# A nanobody against a plasmid stabilization protein

The target is a plasmid stabilization protein, or possibly one domain of it: MLKYFLHPAAEKELSRIPLKEQGRIIEKLQELCRFSHPLQHQKVIKLGGKEYEEFRLRVGDYRIKFIFRKPSFIFITHVQHRQVGY

The starting nanobody, numbered sequentially along its chain, is: QVQLQESGGGLVQAGGSLRLSCAASGRTFSIGTMGWFRQAPGKEREFVAAIRAVGGRTKYVDSVKGRFTISRDNSKNTVYLEMNSLKPEDTAVYYCGASRNPLKLSSRPEAYDYWGQGTQVTVSS

Predicted complex (target, then binder):
């Protein structure tokens, strides 16, 4: 099972989102943590070009970026609204 | 809609221990911070402890620090209150509350959106 923690900056980003969406994001993070590896979740993709393993989870219009520290630690670095038209 | 059900209350001698449970059901995805309050006869409902959904941060009223421990199991949507070194002044009906805010710890009853029916804790001398 995975365990997640939020960087203070990501926690602040999450707090600015409507409460309903905050709850939805937290529920999906808990769902992700029932797996043994982030890529077992259909809404997770691996981000490329970095020395450490960075991933992104999609929850509706939000994108949650995180670092995976083996064997079980997920460190949430960003909670951001999808950018449409960029 | 969220329903909260407390359990684990009872009669115990001073110095003893009890473990309270509060199970949430219904629309549990909307549950954030969970807390315990207590109310003795003729008194206002008093904050005891709270734990938020994120990061496991907790808050306690000073009178229970070091004696009570709040914890939660998000996979079961359940919060626990482990009560040790119980005193007669801990005698009260204990209520479980839940807030939709997953990030704020609050000691104010007004911050909680859902409430259980309560479980009686009686500590005899």
């Amino acid at each position: 099972m995975l365990k997640y923690f939020l960087h203070p900056a990501a926690e602040k980003e999450l707090s600015r989102i409507p409460l309903k969406e905050q709850g939805r994001i937290i529920e999906k993070l808990q769902e992700l943590c029932r797996f043994s590896h982030p890529l077992q979740h259909q809404k997770v993709i691996k981000l490329g070009g970095k020395e450490y393993e960075e991933f992104r989870l999609r929850v509706g219009d939000y994108r949650i970026k995180f670092i995976f520290r083996k064997p079980s630690f997920i460190f949430i670095t960003h909670v951001q609204h999808r950018q449409v038209g960029y | 809609q969220v329903q909260l059900q407390e359990s684990g209350g009872g009669l115990v001698q001073a110095g003893g221990s009890l473990r309270l449970s509060c199970a949430a059901s219904g629309r549990t995805f909307s549950i954030g911070t969970m807390g315990w309050f207590r109310q003795a006869p003729g008194k206002e409902r008093e904050f005891v402890a709270a734990i938020r959904a994120v990061g496991g941060r907790t808050k306690y009223v000073d009178s229970v620090k070091g004696r009570f421990t709040i914890s939660r199991d998000n996979s079961k949507n359940t919060v626990y209150l482990e009560m040790n070194s119980l005193k007669p002044e801990d005698t009260a009906v204990y209520y479980c509350g839940a807030s939709r805010n997953p990030l704020k710890l609050s000691s104010r009853p007004e911050a909680y959106d859902y409430w259980g029916q309560g479980t009686q804790v009686t500590v005899s001398s």

All structures and changes in binding described here are computational predictions, not experimental observations.

## The binder's CDR2 and CDR3 loops

Design 1 combines R57->W in the binder's CDR2 with L103->M in CDR3. Neither old residue has known contacts, because the starting nanobody cannot be placed reliably on the target. With these edits, affinity will probably decrease. The placement stays uncertain, so the contacts offer no explanation.

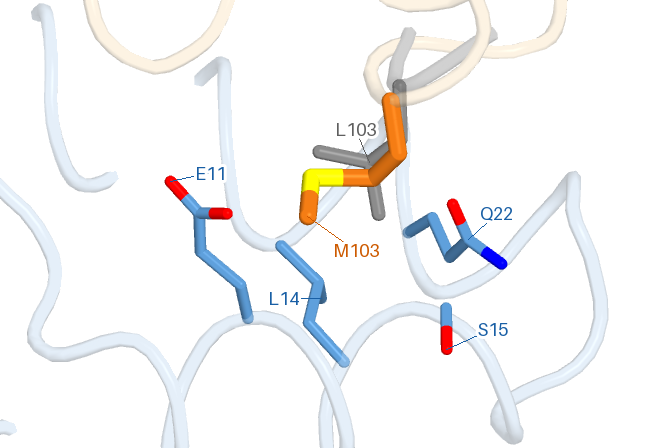
L103->M near target E11, L14, S15 and Q22, with the old side chain gray, the new one orange and the target's residues blue. Here and below, any dashes link polar atoms that lie close in one sampled model; the text goes by what most predictions agree on, which may be fewer bonds.

Design 2 makes F29->L in CDR1 and P102->R in CDR3, again at positions with no established partners. For this binder, the pair is predicted to hinder binding. No clear pose emerges. Losing an aromatic ring and a rigid proline may loosen the loops, but this is conjecture.

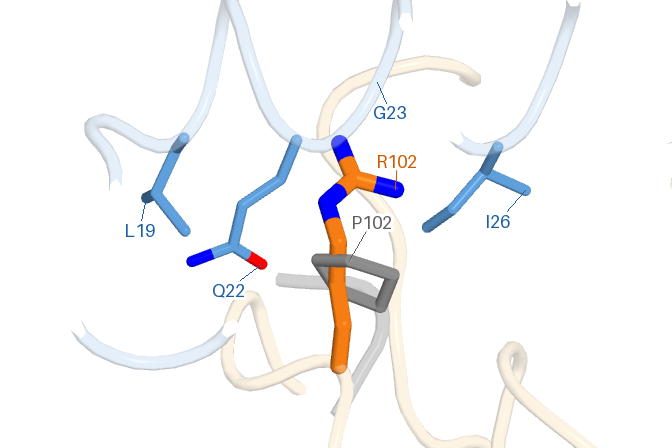
P102->R with target L19, Q22, G23 and I26.

Design 3 changes two CDR3 neighbors whose contacts are unknown, N101->F and P102->A. It is computed to underperform the incumbent, still the starting sequence. The more hydrophobic loop finds no dependable site, and the cause remains open.

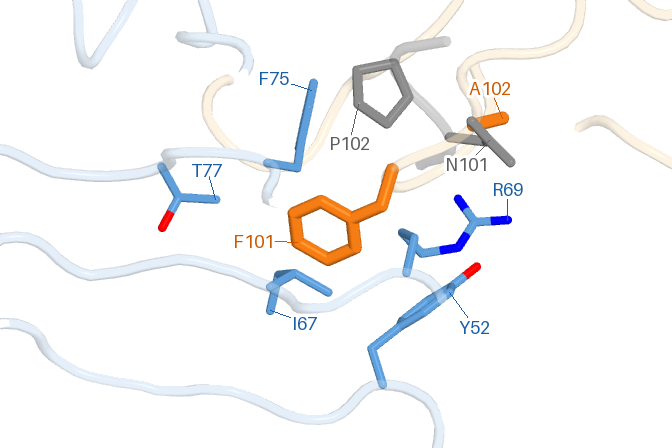
N101->F and P102->A with target Y52, I67, R69, F75 and T77, the old binder laid onto the new pose.

Design 4 pairs R57->F with N101->S, both at positions still without assigned contacts. Affinity is expected to increase, and this becomes the incumbent. A defined pose now appears, in which S101 grazes target L19 and F57 makes no lasting contact. The smaller serine may let CDR3 settle against the target, although the two edits cannot be separated.

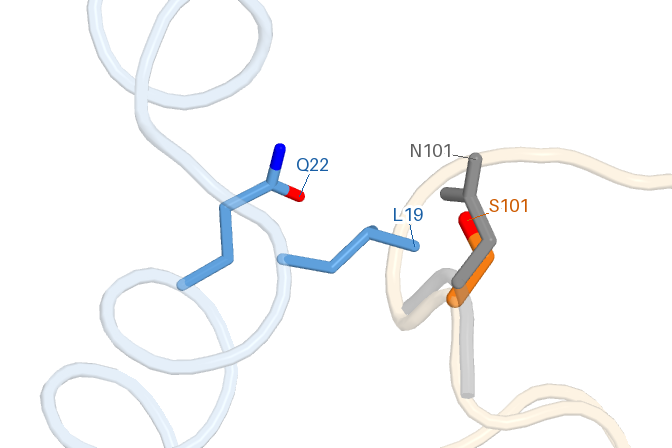
N101->S beside target L19 and Q22.

## The helical face from E11 to Q30

Design 5 makes S30->N and S101->T. In the incumbent, the backbone of S30 in CDR1 hydrogen-bonds to target Q30, while S101 brushes target L19. The edits are predicted to hinder binding severely, and the pose becomes uncertain. Both keep a polar group but add bulk, so one or both sites may have little room to spare.

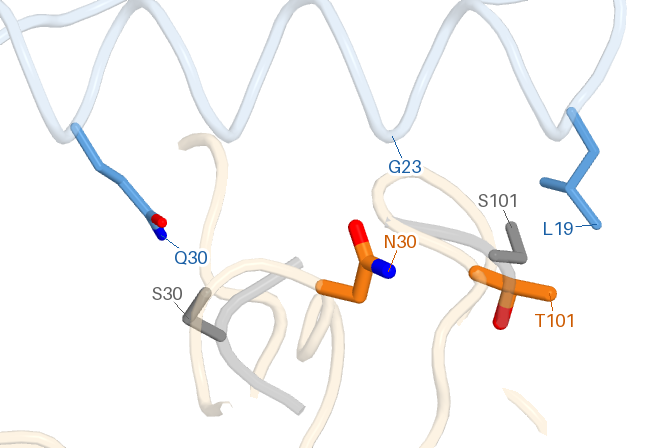
S101->T and S30->N with target L19, G23 and Q30.

Design 6 brings S30->A together with I31->D. Beside the S30 backbone bond to target Q30, the binder's I31 rests against target G23, I26 and E27. In the model, this design falls far short of the incumbent and has no reliable placement. An aspartate next to the hydrophobic I26 and acidic E27 is a plausible cause, though the missing serine hydroxyl may also matter.

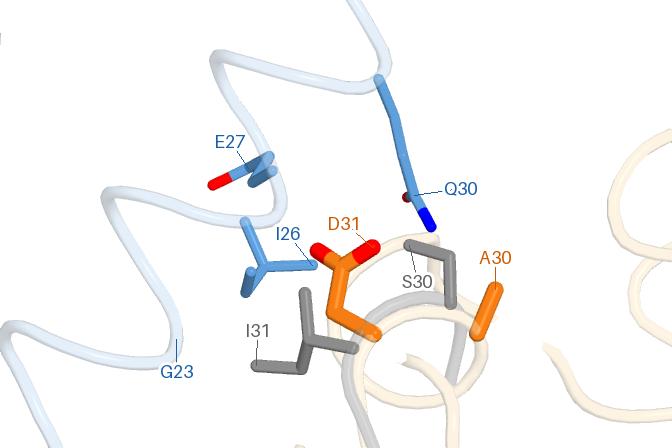
I31->D and S30->A with target G23, I26, E27 and Q30.

Design 7 tries V54->I and L103->I. V54 in CDR2 lies against target L6 and I26, and L103 against target E11, L14 and S15. Affinity will probably drop sharply, and the model no longer settles on a pose. Both edits preserve hydrophobicity, which suggests that shape matters: isoleucine is longer than valine and branches closer to the backbone than leucine.

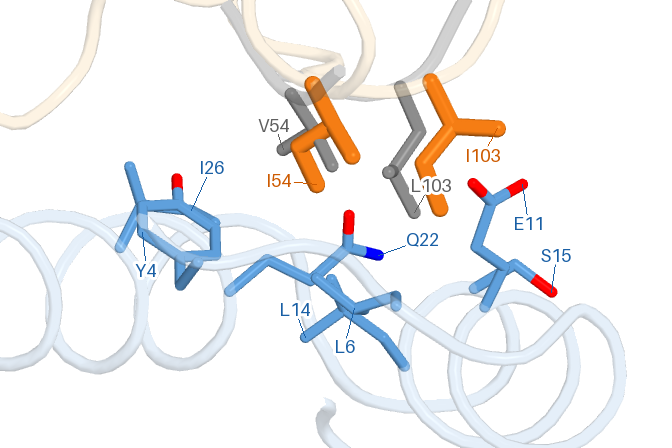
L103->I and V54->I with target Y4, L6, E11, L14, S15, Q22 and I26.

Design 8 carries P102->Q and L103->N. The proline ring sits on target Q22 and I26, next to the L103 contact with target E11, L14 and S15. The pair is predicted to be very damaging, leaving the binder's position unresolved. Amides are costly to strip of water unless they find hydrogen-bond partners, so they probably substitute poorly for these nonpolar side chains.

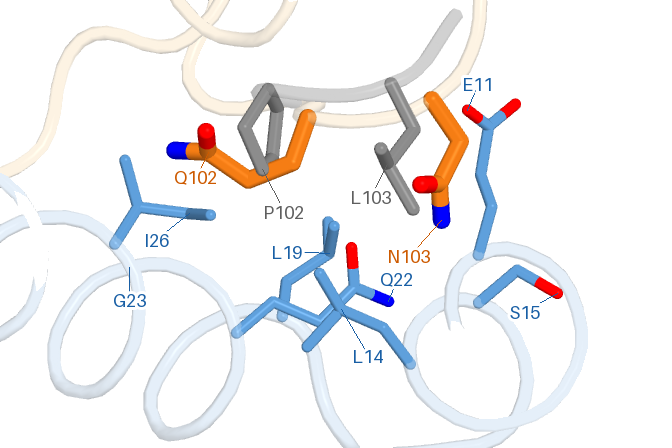
L103->N and P102->Q with target E11, L14, S15, L19, Q22, G23 and I26, the variant laid onto the earlier design's pose.

Design 9 joins I31->T to G56->D. I31 touches target G23, I26 and E27, whereas G56 in CDR2 has no regular partner. The design is computed to outperform the incumbent and replaces it. T31 keeps the contacts with I26 and E27 but leaves G23, and D56 just reaches target K3. Threonine retains isoleucine's branching in a smaller, more polar form, and aspartate complements the lysine's charge. Either could account for the gain.

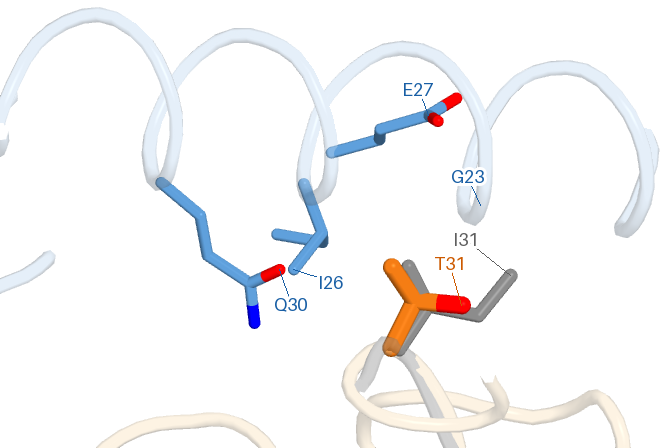
I31->T with target G23, I26, E27 and Q30.

Design 10 makes S30->D and P102->G. S30 now hydrogen-bonds to target Q30 through both backbone and side chain, and P102 covers target Q22 and I26. A large fall in affinity is expected, and no trustworthy pose remains. Aspartate cannot donate a hydrogen bond as serine does and brings negative charge near target E27, while glycine removes the proline's surface and stiffness. Both may contribute.

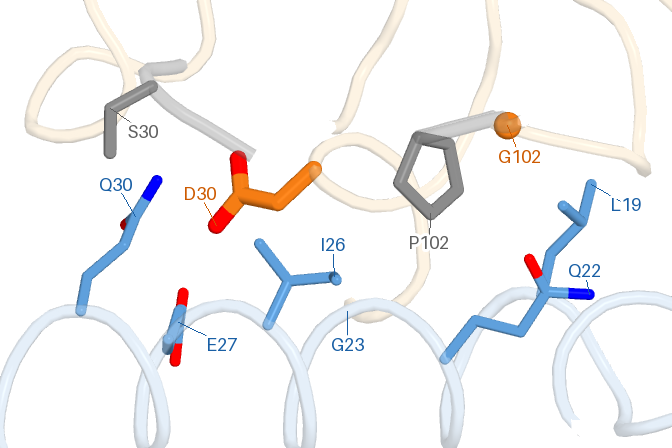
P102->G and S30->D with target L19, Q22, G23, I26, E27 and Q30.

Design 11 introduces R52->Y and L103->R. R52 in CDR2 forms a salt bridge with target E11, which L103 also touches along with L14 and S15. For this binder, the edits are predicted to impair binding greatly. The pose is lost. Tyrosine cannot replace the charge pair, and an arginine at 103 evidently does not compensate, perhaps because it fits that site poorly.

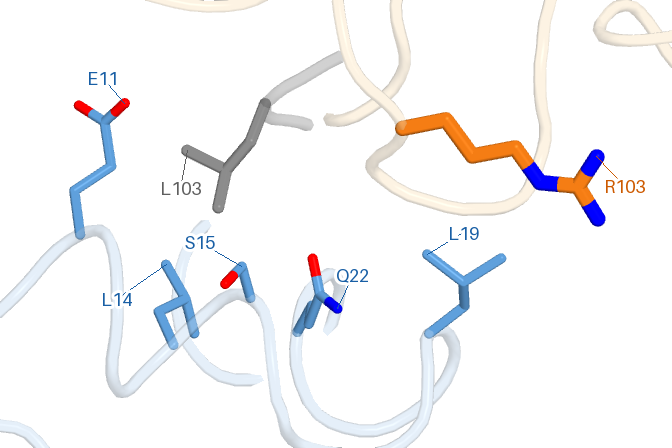
L103->R with target E11, L14, S15, L19 and Q22, the variant laid onto the earlier design's pose.

## The target's N-terminal strand and its surroundings

Design 12 edits CDR2 with A53->P and G55->N. A53 skims target Y4, and G55 holds no consistent contact. The design is modelled to surpass the incumbent and is carried forward. P53 lightly touches target Y4 and Q30, while N55 lies against F5 and L6 and hydrogen-bonds to the L6 backbone. Asparagine is well suited to an exposed strand backbone, and proline may steady the loop that presents it.

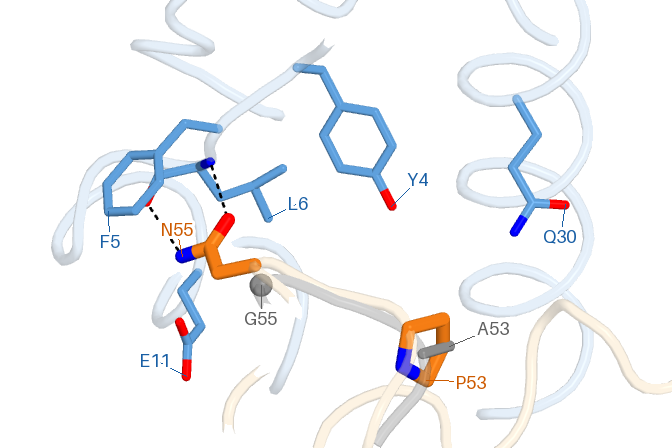
G55->N and A53->P with target Y4, F5, L6, E11 and Q30.

Design 13 combines F57->K with A111->G in CDR3. Neither old residue engages the target steadily. Affinity will probably rise, making this the new incumbent. K57 forms a salt bridge with target E11, joining the binder's R52, while G111 stays out of contact. The added charge pair is the likelier reason, although an indirect effect of glycine is possible.

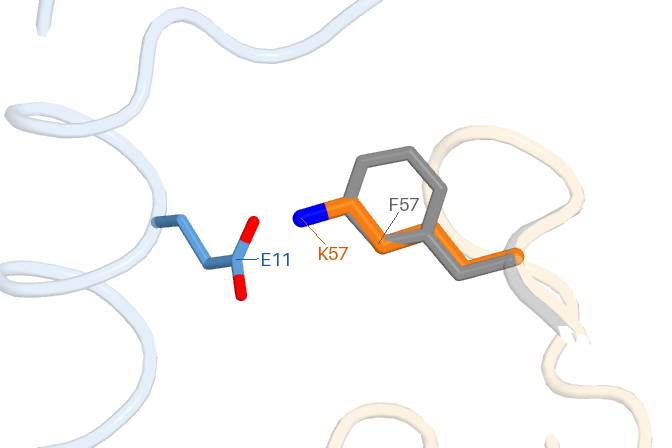
F57->K beside target E11.

Design 14 makes V54->Y and N55->V. V54 contacts target L6 and I26, and N55 contacts F5 and L6, bonding to the L6 backbone. The change is predicted to hinder binding badly. Y54 rests on target Y4 instead, V55 loses steady contact, and the binder's S30 gives up a hydrogen bond to target Q30. Tyrosine seems too large for the valine's site, and valine's side chain cannot make the asparagine's hydrogen bond.

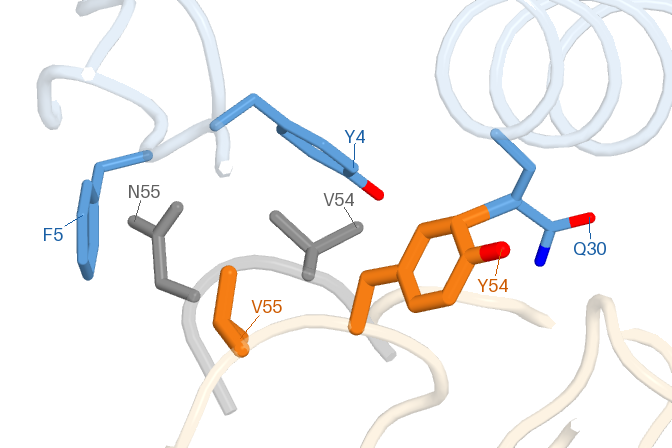
V54->Y and N55->V with target Y4, F5 and Q30, the old binder laid onto the new pose.

Design 15 alters the same residues, which touch target F5, L6 and I26, with V54->I and N55->F. Its computed binding is far poorer than the incumbent's. I54 preserves the contacts with L6 and I26, but F55 touches only F5 and makes no backbone hydrogen bond. This points toward position 55, where an aromatic contact appears not to repay the lost bond, though I54 may also carry a cost.

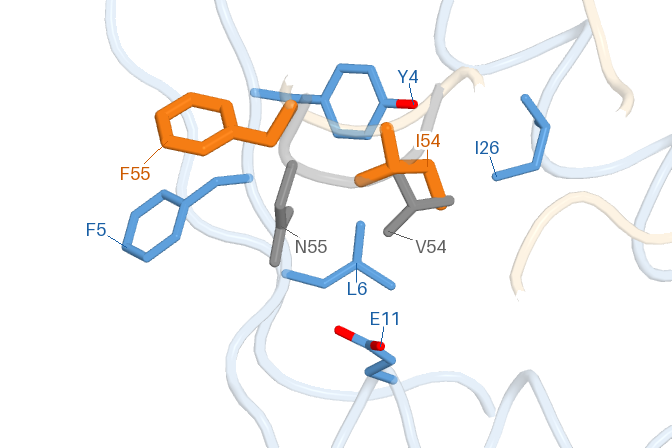
V54->I and N55->F with target Y4, F5, L6, E11 and I26.

Design 16 pairs N55->L with K57->P, replacing the residue bonded to the target's L6 backbone and the lysine paired with target E11. Affinity is expected to decrease steeply. L55 lies against target K3 and F5, and P57 has no stable partner. Elsewhere, T31 gains target G23, V54 trades I26 for Y4, and S30 loses a hydrogen bond to Q30. Removing two polar anchors apparently lets the binder shift.

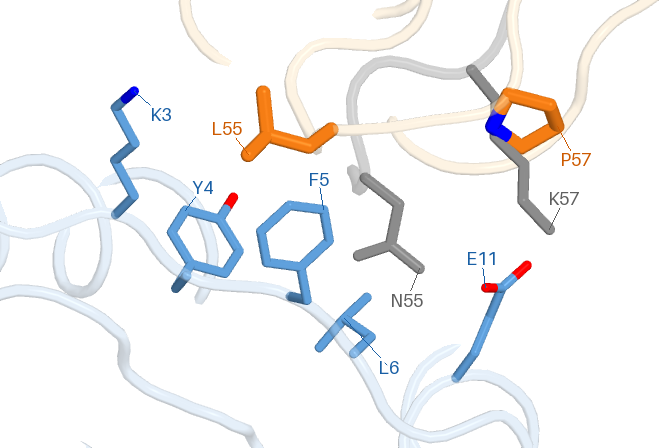
N55->L and K57->P with target K3, Y4, F5, L6 and E11.

Design 17 makes P53->A and E110->S. P53 only brushes target Y4 and Q30, and E110 in CDR3 has no persistent contact. The pair is predicted to weaken binding. A53 keeps the same light contacts and S110 gains none, so the interface does not explain the decline. A more flexible CDR2 is one possibility.

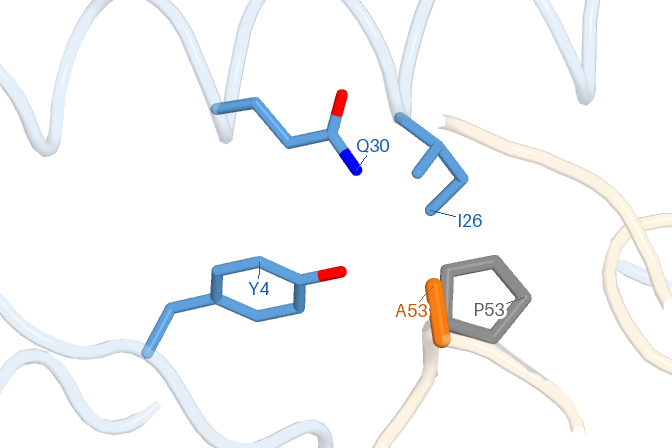
P53->A with target Y4, I26 and Q30.

Design 18 repeats P53->A, beside target Y4 and Q30, together with D56->G. In the incumbent, D56 forms a salt bridge with target K3. The design is computed to underperform by a wide margin. A53 again keeps its light contacts, but G56 no longer holds the target. Since the loss exceeds that of design 17, which shares the alanine, the broken salt bridge probably accounts for the difference.

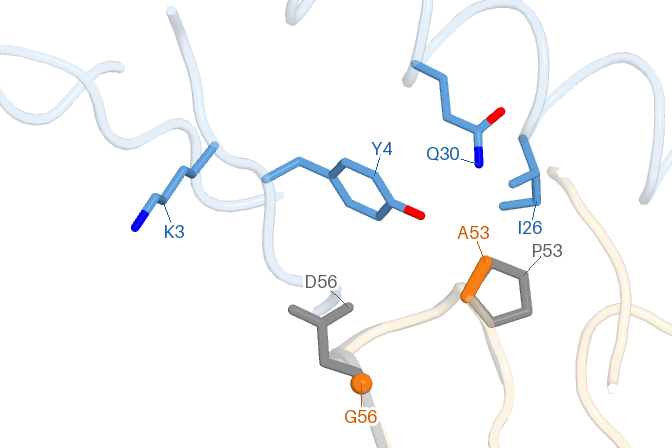
P53->A and D56->G with target K3, Y4, I26 and Q30.

Design 19 combines N55->L, at the contact with target F5 and L6, with L103->Y, at the contact with target E11, L14 and S15. Affinity will probably fall a long way, and the pose becomes indeterminate. Leucine cannot supply the hydrogen bond to the L6 backbone, and tyrosine may be too bulky for the helical site.

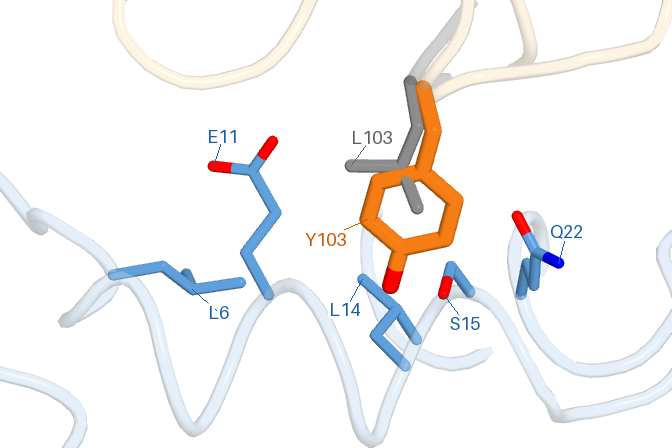
L103->Y with target L6, E11, L14, S15 and Q22, the variant laid onto the earlier design's pose.

## The interface as a whole

The best binder overall is design 13: QVQLQESGGGLVQAGGSLRLSCAASGRTFSTGTMGWFRQAPGKEREFVAAIRPVNDKTKYVDSVKGRFTISRDNSKNTVYLEMNSLKPEDTAVYYCGASRSPLKLSSRPEGYDYWGQGTQVTVSS

It carries I31->T, A53->P, G55->N, G56->D, R57->K (by way of phenylalanine), N101->S and A111->G. It is predicted to bind far better than the starting nanobody, with a confidently modelled interface.

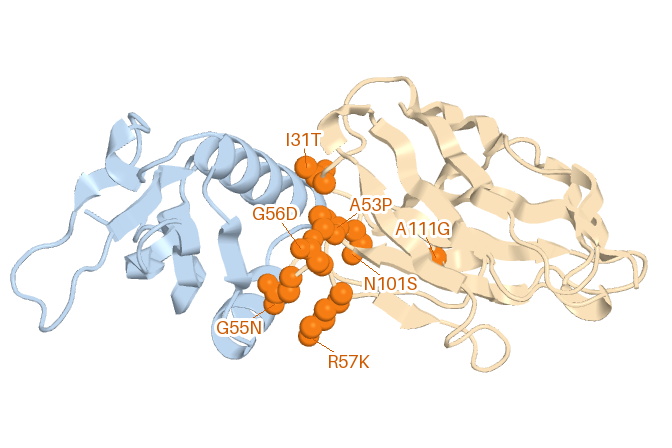
The whole final complex, with the target pale blue, the binder pale orange and the side chains that differ from the start as orange spheres.

The predictions favor a binder that spans the target's N-terminal strand and helical face, using compact nonpolar side chains among well-placed polar ones. Along the strand, they favor asparagine at binder position 55 to bond with the L6 backbone, aspartate at 56 to pair with K3, and proline at 53, perhaps for stiffness. Target E11 takes two positive partners, R52 and K57.

The nonpolar contacts come from binder V54 on target L6 and I26, P102 on Q22 and I26, and L103 on E11, L14 and S15. In CDR1, small hydroxyl-bearing residues are favored: S30 bonds to target Q30, and T31 rests on I26 and E27. Position 101 is best kept small.

The predictions disfavor hydrophobic replacements for N55, acidic residues at 30 or 31, extra bulk at 54, the loss of any salt bridge, and every tested substitute for P102 or L103, even conservative ones. Because all edits come in pairs, these preferences for single positions remain inferences.